# A minibinder interface on the XerD core-binding domain

The binder covers a mostly helical surface of the core-binding domain of *Bifidobacterium longum* tyrosine recombinase XerD, where aliphatic side chains lie among charged ones.

Target sequence: NGFTRLTEQFLIHIGVERGLATATVTAYESDIAKYIDWLETRGIHEPDAITKQDVEDYIAALDQAGESARSKARRLASIHEFHRFAL

Starting minibinder, 79 residues: NKALRILAKLILDDDEWANSPELASRAARRAAQQVKETGESVEGVEEVIIAFHEVFRETGNESVADAIAQVLEVYRELQ

Structure prediction before any mutation:
């Protein structure tokens, strides 16, 4: 899909360049995969089409799923890092 | 969950305030006021703010973590 190359580059960046622990990289990979799946469901197929409102909507959607406040915060942190990398 | 959305917006807009202590303080104070204005329970709001602060501190995003800590401080002062 339109996110595959960016996602691969991001995971290399956090794992190799920033040296984050393997468990952290794995958690971010899982978070980003779920985020992309959700974006695809909303018709968003490439990074340039994502808006700040889309990210806010995703976090709100997690609230409906009964996720803890900490879990939502971690997902936002990973998404925030992903978007900073993509800029 | 209005407090969550306010915090998410603060965090996602960090390019607007993270390079200026004054702008960061203003952004955090504005977010705290907005969170108070939601009328959500104090316990529920604090739980969200604390969770976000802990996570961003743990991931090393110190400027965002500092701003969230200030949101909590100001929110408590407004009570």
């Amino acid at each position: 899909n339109g996110f595959t190359r960016l996602t691969e580059q991001f995971l290399i960046h956090i794992g190799v360049e920033r040296g984050l622990a393997t468990a952290t990289v794995t958690a971010y990979e899982s978070d980003i995969a779920k985020y992309i799946d959700w974006l695809e469901t909303r018709g968003i197929h490439e990074p340039d089409a994502i808006t700040k409102q889309d990210v806010e909507d995703y976090i709100a959607a997690l609230d409906q799923a009964g996720e803890s406040a900490r879990s939502k915060a971690r997902r936002l942190a990973s998404i925030h890092e992903f978007h900073r990398f993509a800029l | 969950n209005k407090a969550l959305r306010i915090l998410a917006k603060l965090i996602l807009d960090d390019d607007e305030w993270a390079n200026s202590p004054e702008l960061a303080s203003r952004a955090a104070r504005r977010a705290a006021q907005q969170v108070k204005e939601t009328g959500e329970s104090v316990e529920g709001v604090e739980e969200v703010i604390i969770a976000f602060h802990e996570v961003f501190r743990e991931t090393g995003n110190e400027s965002v973590a500092d701003a969230i800590a200030q949101v909590l401080e100001v929110y408590r002062e407004l009570q």

All structures and binding effects are model predictions, and experiments might show otherwise. Each round mutates the baseline, the best design so far, and mutations carry forward only where stated. Residues belong to the binder unless labelled as the target's.

## Round 1: I11V+D13N+D14E

In helix 1, I11 touches target L76 and H80, D13 pairs with target K52, and D14 hydrogen-bonds to target H80. This variant is predicted to bind more tightly than the starting design, and it becomes the baseline. V11 keeps both neighbours and N13 gives up the charge pair, while E14 retains the hydrogen bond and adds a salt bridge to target R84. Glutamate's longer reach plausibly helps, although no mutation is isolated.

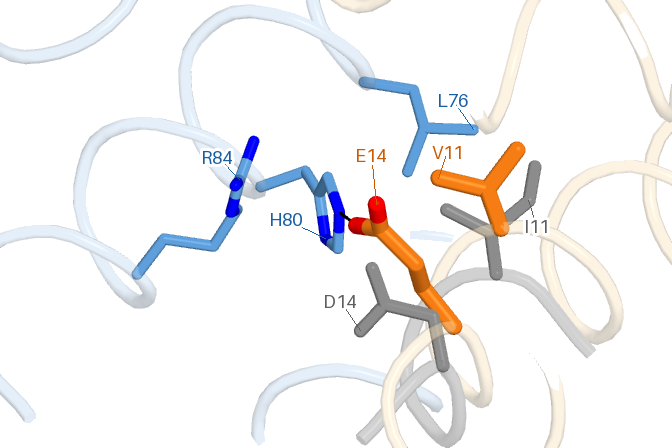
I11V+D14E beside target L76, H80 and R84, with old side chains gray, new ones orange and target residues blue. Throughout, dashed lines are the polar contacts of just the one model drawn; the text counts only contacts that most of the models share.

## Round 2: E54F+F56Q

In helix 3, E54 forms a salt bridge with target R70, and F56 rests against target A77. The predicted result is much poorer binding. The variant cannot be placed reliably, so losing a charge pair and a hydrophobic contact is only a possible explanation.

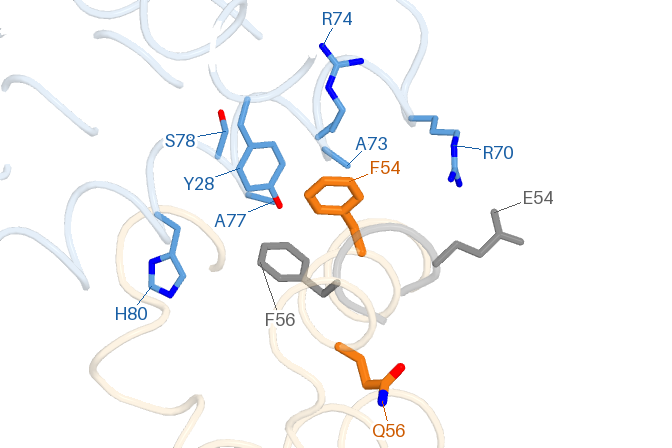
E54F+F56Q overlaid on the baseline pose, near target R70, A73 and A77.

## Round 3: V11L+E58T

V11 contacts target L76 and H80, while E58 in helix 3 pairs with target R70. For binding, the combination is predicted to be harmful. T58 reaches target L20 and Y28, but the salt bridge disappears, L11 loses target L76, and A51 and V55 shed contacts. Both helices may sit less snugly.

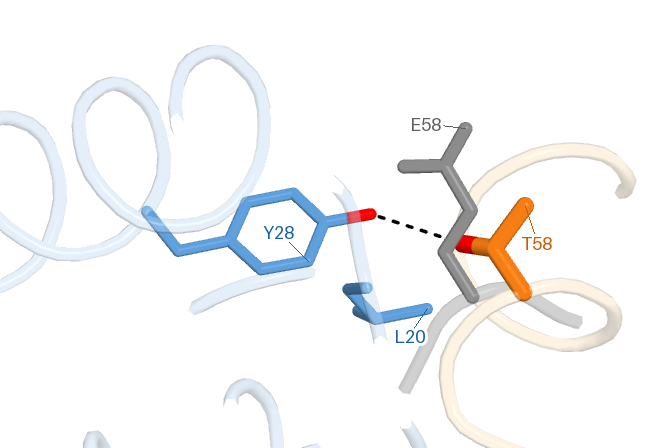
E58T near target L20 and Y28, with the baseline overlaid on the new pose.

## Round 4: N1Y+V11N+A51W

Terminal N1 makes a backbone hydrogen bond with target D63, V11 touches target L76 and H80, and A51 in helix 3 meets target A69 and R70. These mutations make modelled binding far weaker. No dependable pose emerges. Tryptophan may crowd a close approach, or asparagine may suit its nonpolar site poorly.

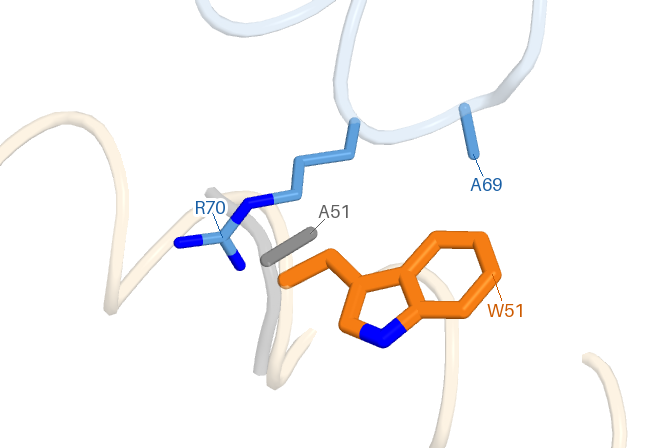
A51W beside target A69 and R70.

## Round 5: N1S+V35L

N1 bonds to target D63, whereas V35 in helix 2 has no persistent target partner. This variant is expected to bind about as tightly as the baseline. S1 preserves the backbone hydrogen bond and L35 stays off the interface, which probably explains the tolerance.

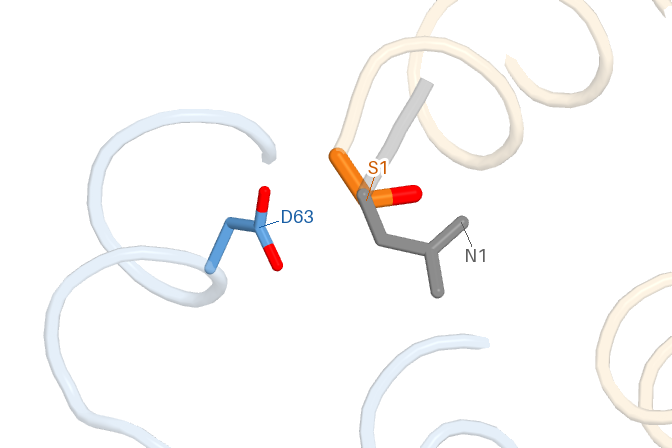
N1S beside target D63.

## Round 6: N1S+T59V

N1 again starts bonded to target D63. T59 in helix 3 hydrogen-bonds to target Y28, touches target E81 and makes a backbone bond with target R18. The prediction is improved binding, and both mutations carry forward. V59 keeps the backbone bond and lies against target Y28 and E81, while F56 gains target L76. Because N1S appeared neutral in round 5, T59V is the likelier contributor, perhaps because a methyl suits the tyrosine ring better than a hydroxyl.

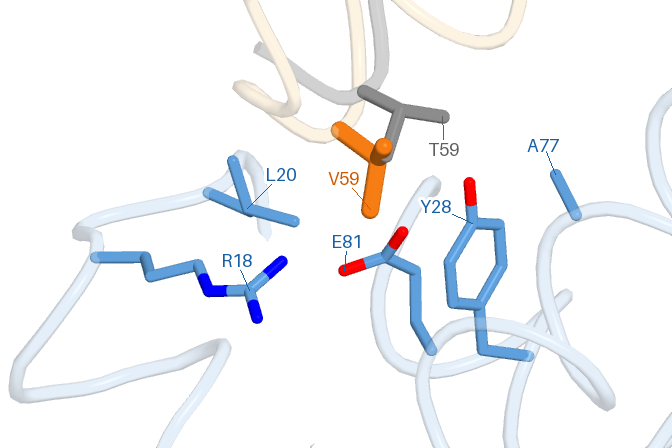
T59V among target R18, L20, Y28 and E81.

## Round 7: L4F+N61A

L4 in helix 1 touches target D63 and K72, and loop residue N61 hydrogen-bonds to target E81. For computed binding, the pair is inconsequential. F4 adds target L62, but A61 loses the hydrogen bond and V11 loses target L76, so gains and losses may cancel.

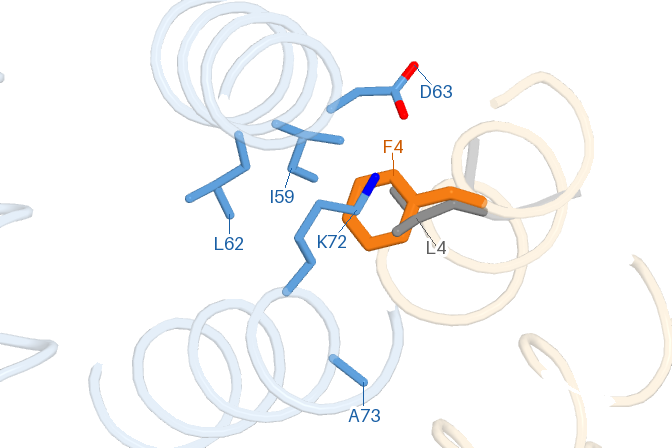
L4F near target L62, D63 and K72.

## Round 8: L4F+E58R

L4 lies against target D63 and K72, while E58 bonds to target T24 and R70. The mutations leave predicted binding essentially unchanged. F4 again reaches target L62, but R58 brings positive charge near target R70, possibly offsetting the added packing.

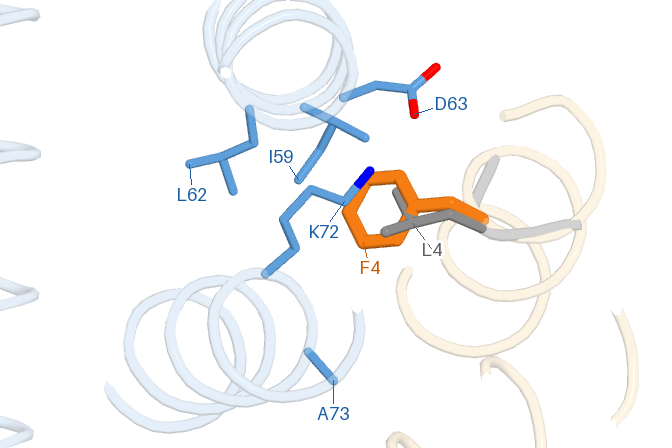
L4F among target I59, L62, D63 and K72.

## Round 9: L4F+F52I

L4 contacts target D63 and K72, and F52 in helix 3 covers target A73 and L76. This variant is predicted to bind more tightly and becomes the baseline. I52 keeps both partners, F4 adds target I59 and L76, and A8 and L12 also engage target L76. Since L4F brought no net gain in earlier pairings, the two mutations may cooperate to settle helix 1 around that leucine.

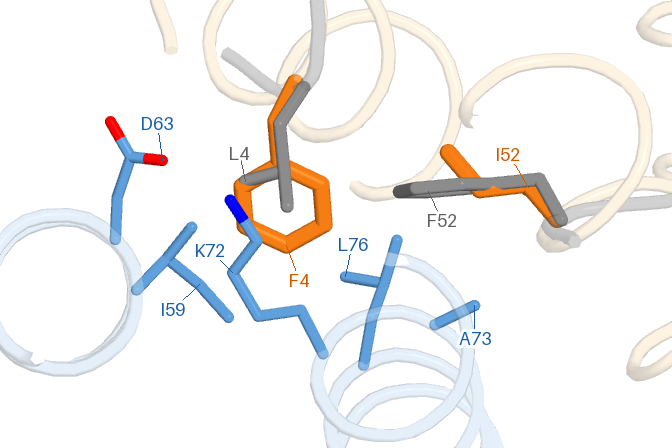
L4F+F52I around target I59, A73 and L76.

## Round 10: E54D+A67V

In this baseline, neither E54 nor A67 in helix 4 holds a lasting target contact. The computed result is unaffected binding. D54 only grazes target R70 and V67 remains uninvolved, suggesting that both positions are peripheral.

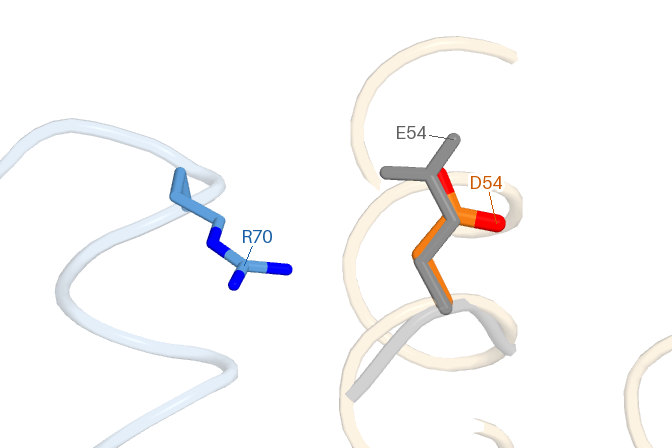
E54D beside target R70.

## Round 11: F4Q+D15R+F56Q

F4 spans target I59, D63, K72 and L76, and D15 in helix 1 brushes target K52. F56 covers target L76, A77, H80 and E81. The combination is predicted to harm binding. Q4 loses target I59 and L76, Q56 scarcely reaches target A77, and R15 meets target L87. Replacing both rings with polar amides probably sacrifices hydrophobic burial.

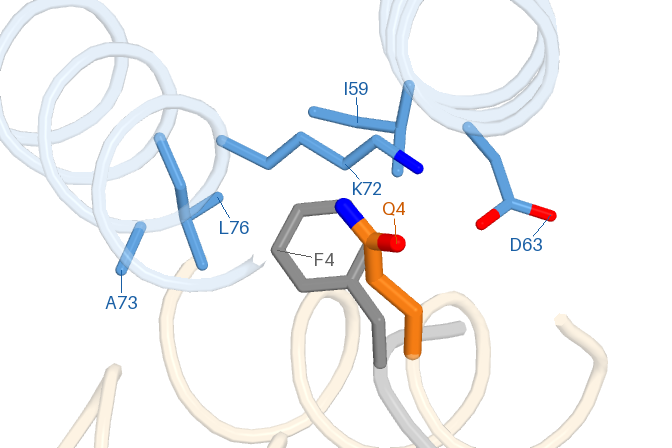
F4Q near target I59, D63, K72 and L76.

## Round 12: R5Y+N61H

R5 in helix 1 lies along target A60 and D63, and N61 bonds to target E81. The mutations make little difference to modelled binding. H61 preserves the hydrogen bond, while Y5 touches target A60 and takes over target I59 from F4, apparently an even exchange.

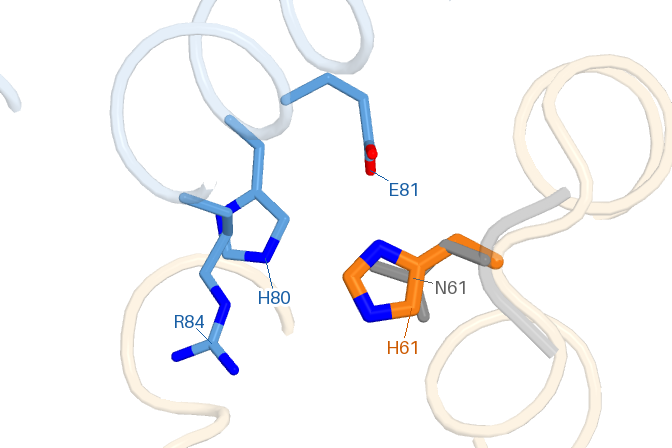
N61H near target H80, E81 and R84.

## Round 13: E16Q+I52Y

E16 in helix 1 pairs with target K52, and I52 touches target A73 and L76. This variant is expected to match the baseline in affinity. Q16 gives up the salt bridge, which seems dispensable. Y52 keeps both partners, and its tolerance argues against smaller size alone explaining round 9.

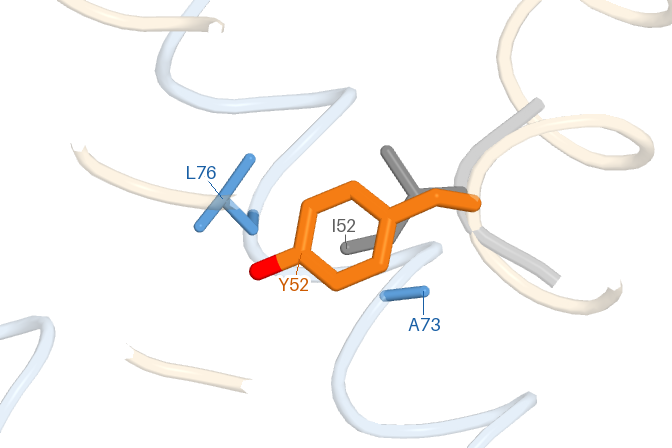
I52Y beside target A73 and L76.

## Round 14: E58K+V59K

E58 hydrogen-bonds to target T24, while V59 nestles among target L20, Y28 and E81. The prediction is poorer binding. K58 has no stable partner, K59 bonds to target Y28 but leaves target L20 and E81, and N61 loses its hydrogen bond. A long, charged residue may fit valine's site poorly, although the two effects are not separated.

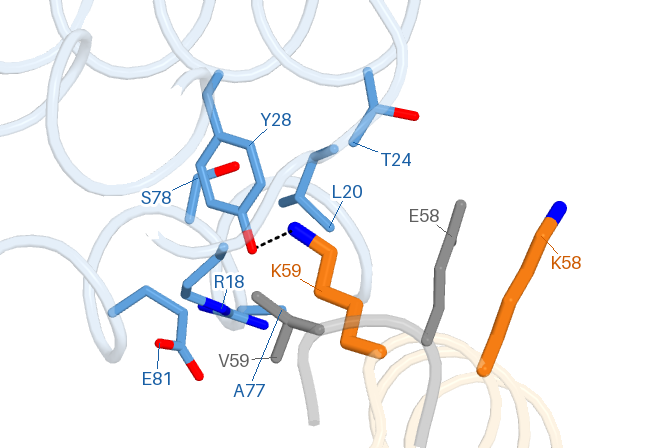
E58K+V59K near target L20, T24, Y28 and E81.

## Round 15: I52L+V55A+I68L

I52 contacts target A73 and L76, V55 in helix 3 meets target A73, R74 and A77, and I68 in helix 4 is off the interface. The set is inconsequential for predicted binding. L52 keeps its partners and L68 gains none, but A55 retains only target A73, and A8 and F56 lose packing. The contacts do not explain this tolerance.

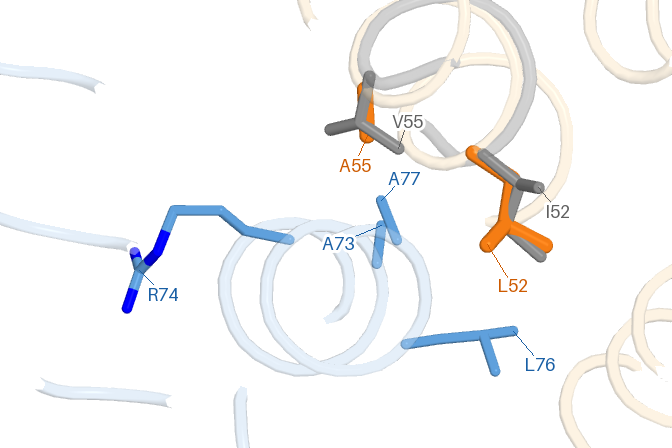
I52L+V55A beside target A73, R74, L76 and A77.

## Round 16: F4Y+R5A

F4 sits among target I59, D63, K72 and L76, and R5 touches target A60 and D63. The mutations leave computed binding about the same. Y4 keeps the ring contacts and hydrogen-bonds to the backbone of target K72, perhaps compensating for A5, which merely skims target D63.

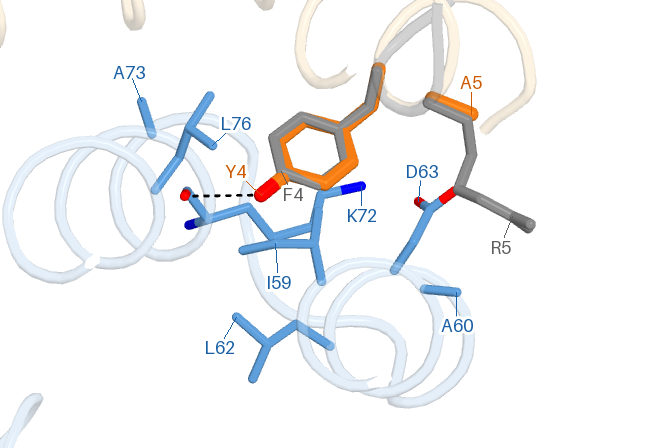
F4Y+R5A near target I59, A60, D63 and K72.

## What the predictions favor

The best design is that of round 9, carrying N1S+L4F+I11V+D13N+D14E+F52I+T59V. It is predicted to bind far better than the starting design, with a confidently modelled interface.

Final sequence: SKAFRILAKLVLNEDEWANSPELASRAARRAAQQVKETGESVEGVEEVIIAIHEVFREVGNESVADAIAQVLEVYRELQ

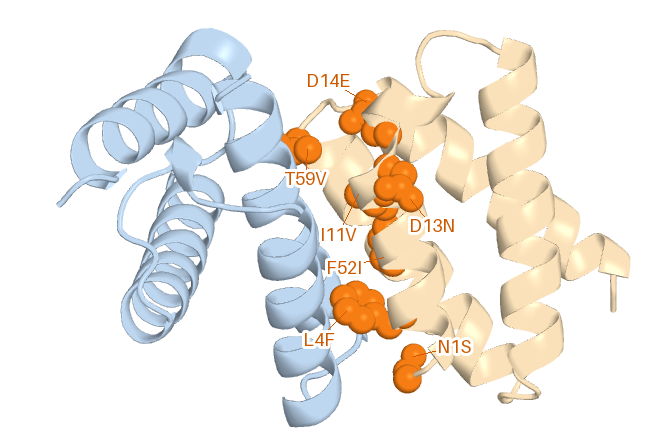
The final complex, with the target pale blue, the binder pale orange and side chains that differ from the start as orange spheres.

The predictions favor hydrophobic coverage of target I59, A73, L76 and A77 by binder helices 1 and 3. This means an aromatic ring at position 4, phenylalanine at 56, valine at 11 and isoleucine at 52, where leucine or tyrosine is also tolerated. Valine at 59 suits the patch beside target L20 and Y28. At the polar rim, glutamate at 14 reaches target H80 and R84, while positions 5, 16 and 61 appear permissive.

The predictions disfavor combinations that put polar amides at 4, 11 or 56, tryptophan at 51, leucine at 11 with threonine at 58, or lysines at 58 and 59. Because every variant carries several mutations, these preferences remain inferences for any single position.